Substitutions in a Nanobody Directed at a Triticeae Stress-Response A/B Barrel Protein

A methionine near the end of a helix is the most distinctive residue of this site, its long, nonpolar side chain lying among alanines and threonines, close to the start of a β-strand. It belongs to the target, a stress-response A/B barrel domain-containing protein from Triticeae, and the binder is a nanobody (VHH) of 116 residues. All structures and binding effects described here are computed, and none is measured.

Target sequence: MAEFKHLCMAKFKEGVVVEDIIQELTKLAAELDTVKYFGWGKDVLNQEALTQGFTHVFVMTFASAEDLAACMGHEKHTAFAATFMAALDKVVVMDFPLVFVKPAPPLA

Starting nanobody: QLQLVESGGGLVQAGGSLRLSCTASGSIVFAGWFRQGPGKEREFVAYINLRTGGTYYADSVKGRFTISRDNAKNTLYLQMNSLKSEDTAVYYCAALAGDPSGKIVWGKGTRVTVSS

The two are predicted to dock like this:
């Protein structure tokens, strides 16, 4: 199973065409062999006190910490990161090994 | 509150060199140089990940510009060589603050004018 997550929460500057940023990131994720999965979502809670103004979450999945580090150092990722940074008011980044916890045992 | 102050802009002849400085008042993690030419949108110039040391340059400046850092002075530099009239712009430093705010902070800019 996928082992390491790179999670990014973003608040975009006013006037940013977020769809363009998402298209660039989607293309990047498809081009980088180290990225096992990529997904993103827009907040639907719409409760600013809880979201702290962040609107979007982006998640990349890697097989290992080494693959994550290789992705972060890759020239294409670095190029995107510069573009991404310029589009944001603020960002939170977390890298973590995902702990899978399966829900309750089966009834039978 | 993190502040970024650019300096080193000025008038220079085409083919000349100039070094820009960006001094940060606090901890930073990622930083970059951006520029806005007359009548144009702001564009990326150079980027450095201060955690890994990774750098990246826009194609238009690759081989001519170098981003670097002096940790002791908490200062980033942009060495600009072989300057062209197309490099005329206001140059901005931007960085991710190294505190819990998560904010992207911009300097006020420094003007570079390249005369032919």
């Amino acid at each position: 199973m996928a082992e390491f997550k790179h999670l990014c929460m973003a608040k975009f500057k006013e006037g940013v065409v977020v769809e363009d940023i998402i298209q660039e990131l989607t293309k990047l994720a498809a081009e980088l062999d180290t990225v096992k999965y990529f997904g993103w979502g827009k907040d639907v809670l719409n409760q600013e006190a809880l979201t702290q103004g962040f609107t979007h979450v982006f998640v990349m999945t890697f097989a290992s910490a080494e693959d994550l580090a290789a992705c972060m150092g890759h020239e294409k990722h670095t190029a995107f990161a510069a573009t991404f940074m310029a589009a944001l008011d603020k960002v939170v980044v977390m890298d973590f090994p995902l702990v899978f916890v399966k829900p309750a045992p089966p009834l039978a | 509150q993190l502040q970024l102050v650019e300096s080193g802009g000025g008038l220079v002849q085409a083919g000349g060199s100039l070094r820009l400085s960006c001094t940060a008042s606090g901890s930073i993690v990622f930083a970059g140089w951006f520029r806005q030419g007359p009548g144009k949108e702001r564009e990326f110039v150079a980027y450095i990940n201060l955690r890994t040391g990774g750098t990246y340059y826009a194609d238009s400046v690759k081989g001519r510009f170098t981003i670097s850092r002096d940790n002791a002075k908490n200062t980033l530099y942009l060495q600009m060589n072989s300057l062209k009239s197309e490099d005329t712009a206001v140059y901005y430093c931007a960085a991710l603050a190294g505190d819990p705010s998560g904010k992207i902070v911009w300097g006020k800019g420094t003007r570079v004018t390249v005369s032919s």

Numbering is sequential along each chain and follows no antibody scheme. In the starting model, binder residues Phe34, Phe44, Tyr47, Tyr56 and Trp106 cover the target from Glu75 to Ala86, and binder Lys62 forms a salt bridge with Glu75. Binder Gly102 and Ile104 make backbone hydrogen bonds to Val91 and Asp89 of the target strand, respectively, while binder Leu96 rests against Val91. Each round compares a variant with the reference, the best design so far, which is initially this nanobody.

Round 1. The binder with Ile104→Tyr is predicted to underperform the reference by a wide margin. Besides its backbone bond, the isoleucine fits against target Met85, Leu88 and Asp89, whereas the tyrosine variant cannot be placed on the target with confidence. A large ring with a polar tip is probably too much for the space where helix and strand meet.

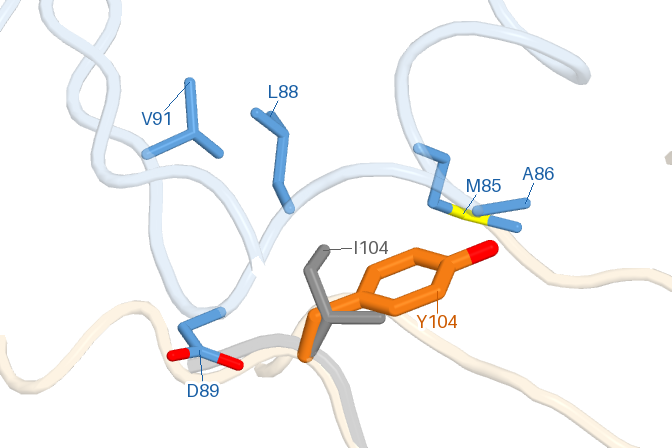
Ile104→Tyr is laid onto the earlier design's pose, with the old side chain gray, the new one orange, and target Met85, Ala86, Leu88, Asp89 and Val91 blue. Only one of the repeated predictions is pictured each time, with dashes for its possible hydrogen bonds; some don't hold up in repeat predictions, and the text doesn't count them.

Round 2. In the modelled complex, Phe30→Gly is an essentially affinity-neutral substitution. The phenylalanine only grazes target Met85, and the glycine does the same. Since the whole side chain can go with little effect, the ring appears to offer no net benefit in this design. The reference is unchanged.

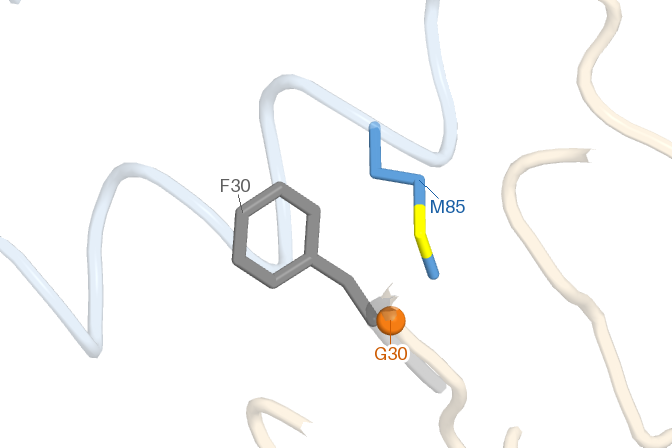
Binder Phe30→Gly is shown beside target Met85.

Round 3. Made together, Tyr56→Leu and Ser101→Glu seem to hurt predicted binding severely. Binder Tyr56 lies across target Glu75, Thr78 and Ala79, while Ser101 scarcely reaches target Lys90; the variant yields no reliable complex. Leucine may be a poor replacement for a broad ring on the helix, but this round cannot separate that loss from the effect of the new charge.

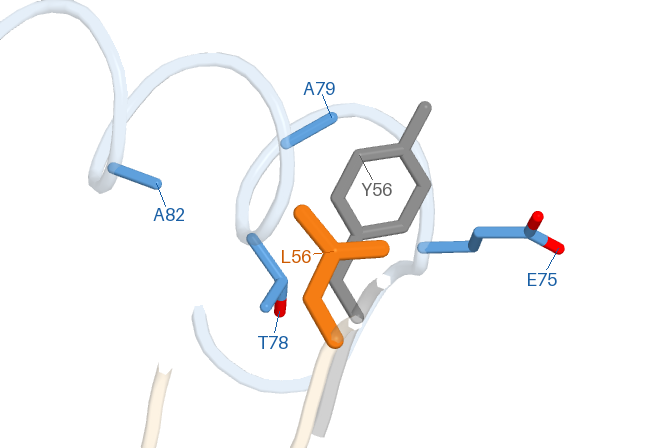
Binder Tyr56→Leu is shown with target Glu75, Thr78, Ala79 and Ala82.

Round 4. Set against the reference, the Lys103→Tyr variant is practically indistinguishable in computed binding. The lysine brushes target Asp89 and Lys90. The tyrosine settles against Lys90, and binder Phe30 makes fuller contact with target Met85. These added contacts bring no evident advantage, and the substitution is not kept.

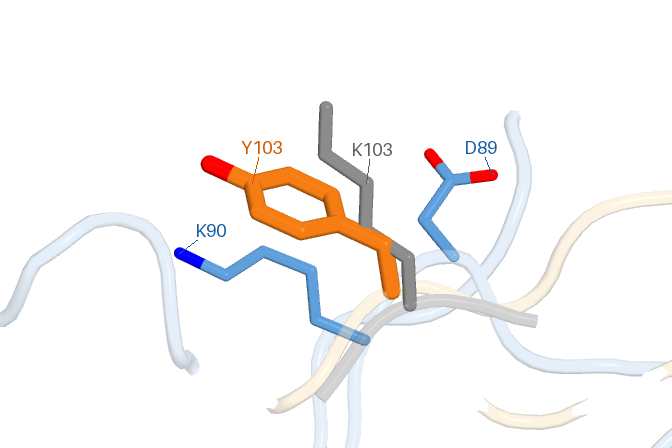
Binder Lys103→Tyr appears next to target Asp89 and Lys90.

Round 5. Within the binder, Tyr56→Met greatly decreases predicted affinity for the target. The ring that covers target Glu75, Thr78 and Ala79 is gone, and no dependable binding arrangement emerges. Position 56 is here changed alone, and the result suggests that a flexible, nonpolar chain cannot stand in for tyrosine's flat, rigid surface. The same loss could account for round 3.

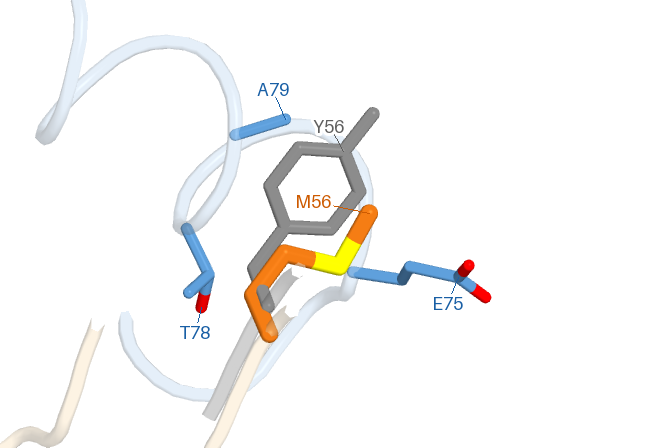
Binder Tyr56→Met is drawn with target Glu75, Thr78 and Ala79.

Round 6. When the Lys103→Glu variant is assessed, it is expected to bind about as strongly as the reference. Either side chain makes only glancing contact with target Asp89 and Lys90, which may be why reversing the charge matters so little. A close approach of like charges, binder Arg42 and target Lys13, also disappears without apparent benefit. The reference keeps its lysine.

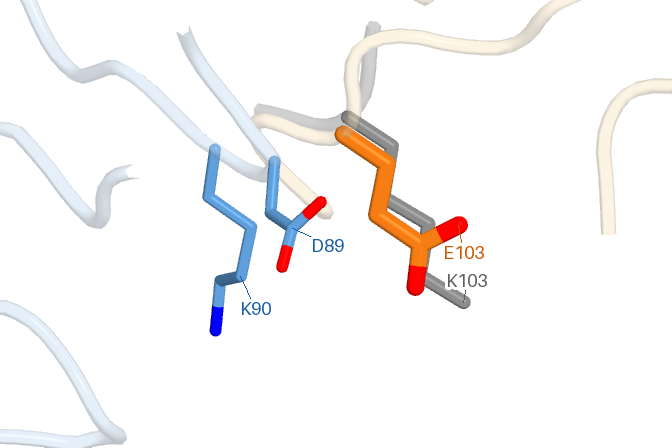
Binder Lys103→Glu is shown alongside target Asp89 and Lys90.

Round 7. The binder with Gly102→Gln falls far short of the reference in predicted binding. The glycine's backbone is hydrogen-bonded to that of target Val91, and with glutamine the nanobody's placement becomes uncertain. Glycine allows close approach and backbone angles that other residues adopt with difficulty, and either property may be needed for pairing with this strand.

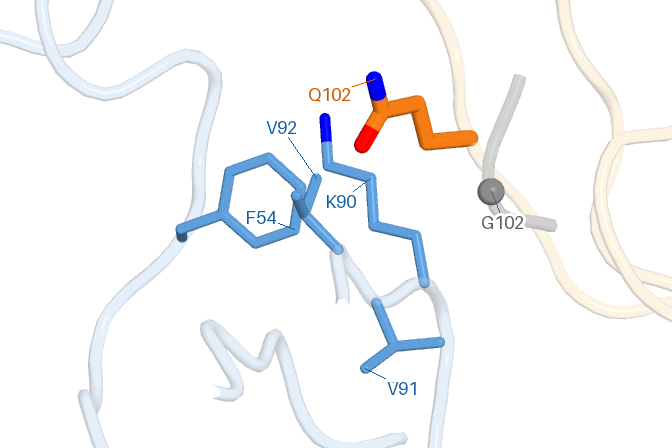
Binder Gly102→Gln is shown among target Phe54, Lys90, Val91 and Val92.

Round 8. For the binder in complex with the target, Phe30→Leu with Lys103→Glu is computed to be roughly affinity-neutral. The leucine loses even the phenylalanine's faint contact with target Met85, while the glutamate stays at the fringe of target Asp89 and Lys90. Binder Arg42 again parts from target Lys13. The result agrees with rounds 2 and 6, and neither substitution is retained.

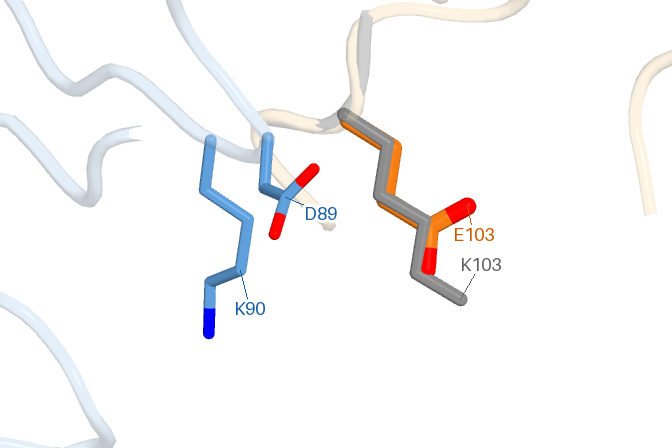
The Lys103→Glu substitution of this pair is drawn with target Asp89 and Lys90.

Round 9. The combination of Lys103→Trp and Ile104→Arg appears to do great harm to modelled binding. In the reference, Lys103 is peripheral and Ile104 nestles against target Met85, Leu88 and Asp89; the variant has no well-defined position. A long, charged side chain in that largely nonpolar niche is the likelier cause, given round 1 and the tolerance at position 103, although neither substitution is tested alone.

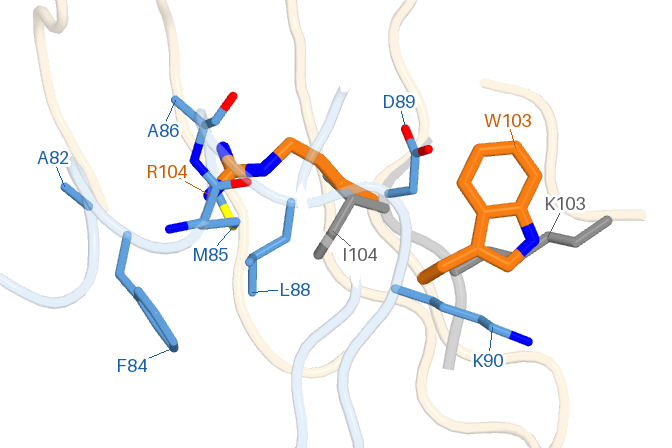
Lys103→Trp and Ile104→Arg are laid onto the earlier design's pose, with target residues including Met85, Leu88, Asp89 and Lys90.

Round 10. Compared with the reference, the Val29→Thr variant is inferior in predicted binding. The valine has no persistent contact with the target, yet the threonine variant gives no trustworthy complex. The contacts do not explain this result, though a hydroxyl in place of a methyl group might disturb the binder's own loop. The starting nanobody remains the reference.

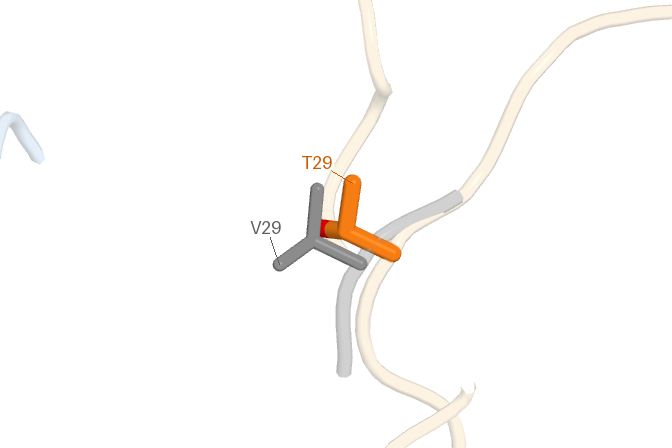
Binder Val29→Thr is shown with no target residue near enough to be drawn.

Round 11. The Ala94→Tyr substitution increases the binder's computed affinity for the target. The alanine hardly reaches target Met85, whereas the tyrosine hydrogen-bonds to the backbone of target Ala82 and leans on Ala86. Binder Phe44 also gains contact with target Thr83. The small alanines of the helix plausibly leave room for a ring and keep the backbone accessible to its hydroxyl. This variant becomes the reference.

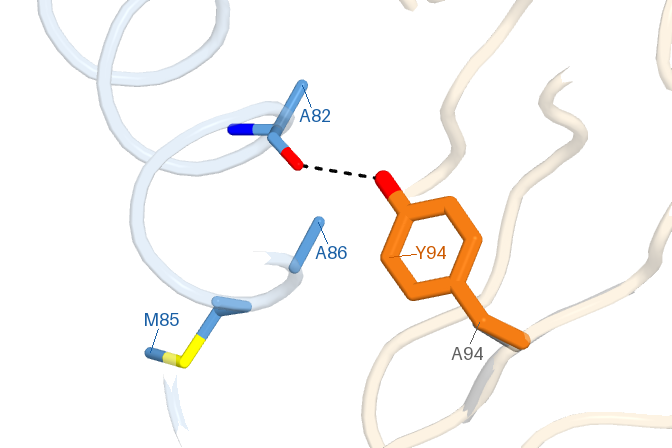
Binder Ala94→Tyr is shown with target Ala82, Met85 and Ala86.

Round 12. Assessed for binding, the variant with Thr55→His and Lys103→Asn is predicted to hold the target more strongly than the reference. Before and after, binder position 55 only skims target Thr78, and position 103 remains marginal to target Asp89 and Lys90. Binder Tyr56 even loses its contact with Thr78. The contacts therefore leave the gain unexplained, and neither substitution can be credited separately. Both are carried forward with Tyr94.

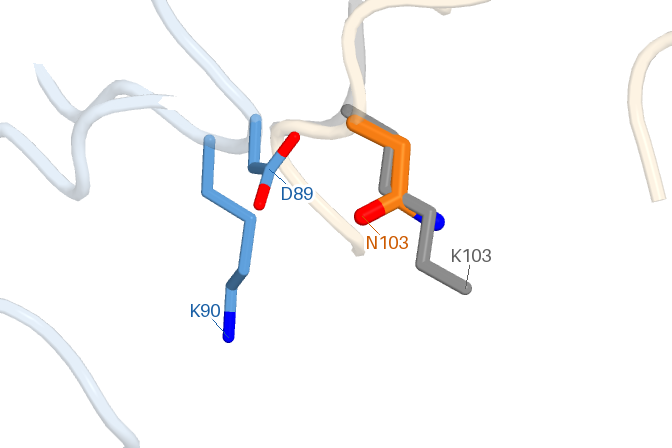
Binder Lys103→Asn is shown beside target Asp89 and Lys90.

Round 13. The binder with Phe30→Ala is predicted to outbind the reference. By this stage Phe30 sits against target Met85; the alanine preserves that contact, and binder Tyr47, Leu96 and Ile104 now close around the methionine too. Removing the ring may let these residues approach. Glycine and leucine bring no such gain in rounds 2 and 8, so the benefit may depend on alanine's particular size or on the substitutions adopted since. Ala30 joins the reference.

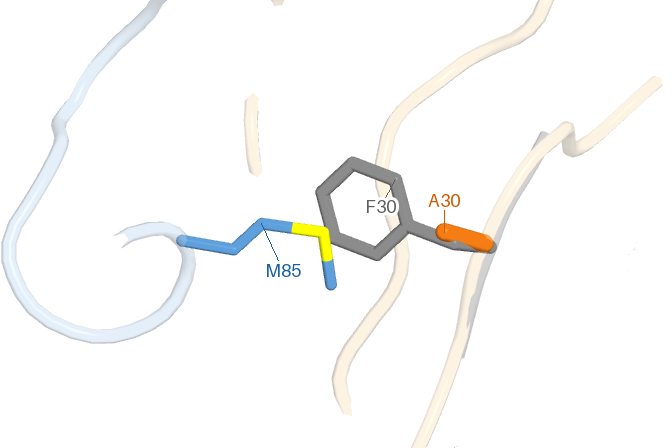
Binder Phe30→Ala is drawn next to target Met85.

Round 14. In the modelled complex, Tyr47→Thr with Tyr56→Arg is a strongly affinity-reducing change. Binder Tyr47 spans target Thr78, Ala81, Ala82 and Met85, and Tyr56 covers target Ala79; without them, no convincing complex forms. Threonine is probably too short, and arginine too flexible and polar, for this alanine-rich surface. Only position 56 has been changed alone, so the share due to position 47 is unknown.

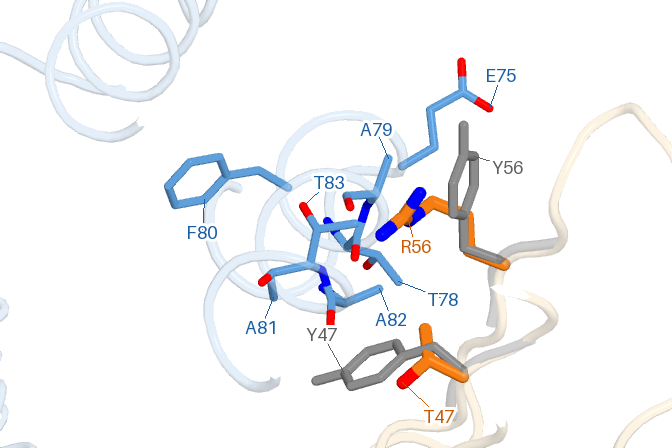
Tyr47→Thr and Tyr56→Arg are laid onto the earlier design's pose, with target Glu75 and Thr78 through Thr83.

Round 15. Gly102→Asp seems very damaging to predicted binding. The backbone bond from binder position 102 to target Val91 is lost, and the aspartate finds no lasting contact. Binder Asn103 instead bonds to the Val91 backbone and meets target Lys90, while binder Ile104 loses both its hydrogen bond and its packing with target Asp89. The strand pairing appears to slip, which, with round 7, suggests that position 102 accommodates side chains poorly.

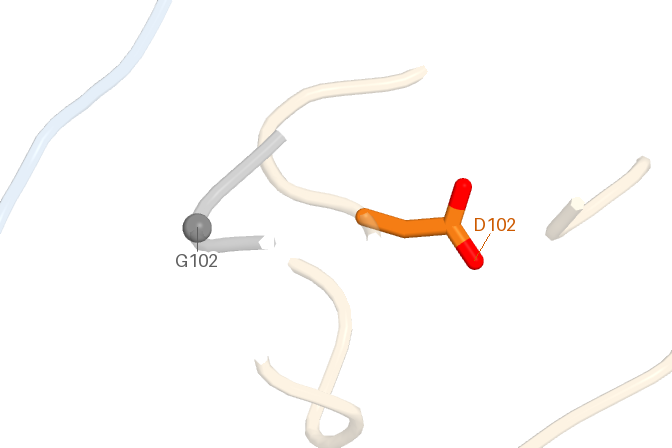
Gly102→Asp is shown with the old binder laid onto the new pose and no target residue close enough to be drawn.

Round 16. Set against the reference, the Ile104→Val variant shows much the same computed binding. Valine keeps the backbone bond to target Asp89 and the contacts with Met85, Leu88 and Asp89, giving up only Lys90. Unlike tyrosine or arginine, it shares isoleucine's compact, β-branched, nonpolar character, which probably suits both the niche and the strand geometry. The reference retains isoleucine.

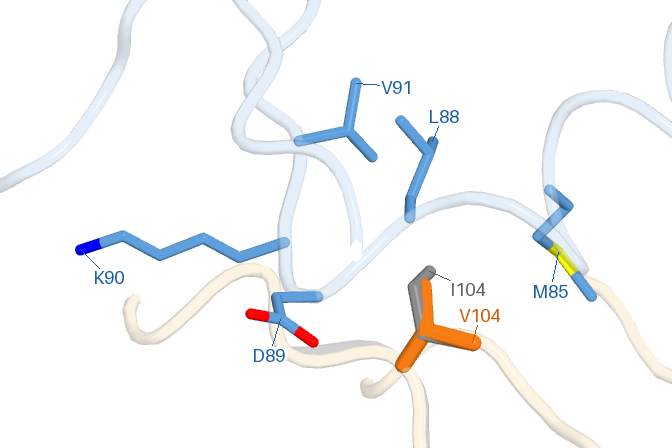
Binder Ile104→Val is shown with target Met85, Leu88, Asp89, Lys90 and Val91.

Round 17. Within the binder, the reversion Tyr94→Ala sharply decreases predicted affinity. The hydrogen bond to target Ala82 and the contact with Ala86 vanish, leaving a slight touch on Met85. Binder Ala30 and Leu96 also lose their packing against Met85, and binder Phe44 leaves target Thr83. New contacts of binder Phe34 with Met85 and binder Tyr56 with target Thr78 do not compensate. Tyr94 thus appears to organize the surrounding interface, and it stays.

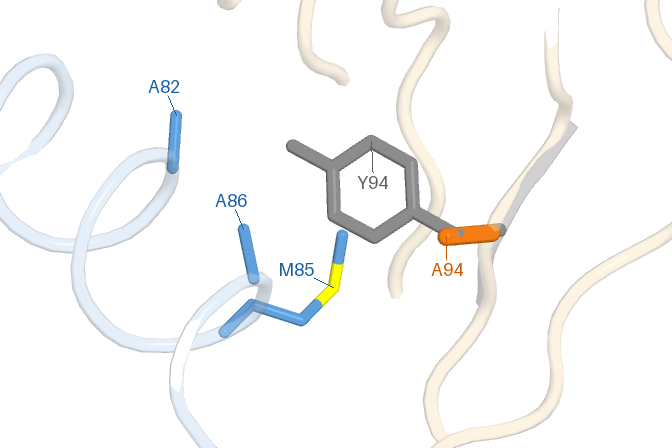
Binder Tyr94→Ala is shown with target Ala82, Met85 and Ala86.

The best design overall is the one from round 13, carrying Phe30→Ala, Thr55→His, Ala94→Tyr and Lys103→Asn. It is predicted to bind far better than the starting nanobody, and its interface is modelled with confidence.

Final nanobody: QLQLVESGGGLVQAGGSLRLSCTASGSIVAAGWFRQGPGKEREFVAYINLRTGGHYYADSVKGRFTISRDNAKNTLYLQMNSLKSEDTAVYYCYALAGDPSGNIVWGKGTRVTVSS

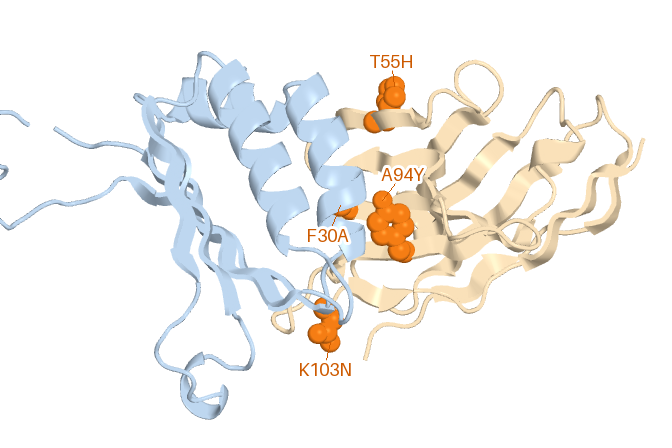
The whole final complex is shown with the target pale blue, the binder pale orange, and the side chains that differ from the start as orange spheres.

The predictions favor a binder that covers the target helix with aromatic side chains and surrounds target Met85 with nonpolar surface. Binder Tyr94, which reaches the backbone of target Ala82, and Tyr56, over target Ala79, have the most direct support. Binder Tyr47 lies broadly on the helix but is tested only in a pair, while Phe34, Phe44, Leu96 and Trp106 make contacts that no substitution probes. Alanine is preferred to phenylalanine at binder position 30, at least alongside the other retained substitutions.

Along the target strand, the predictions favor backbone pairing through glycine at binder position 102 and isoleucine or valine at 104. Position 103 tolerates varied chemistry, and His55 and Asn103 are supported only together. The substitutions to avoid are those that add a side chain at 102, put bulk or charge at 104, or remove the ring at 56 or 94, along with threonine at 29, even though that position makes no steady contact with the target.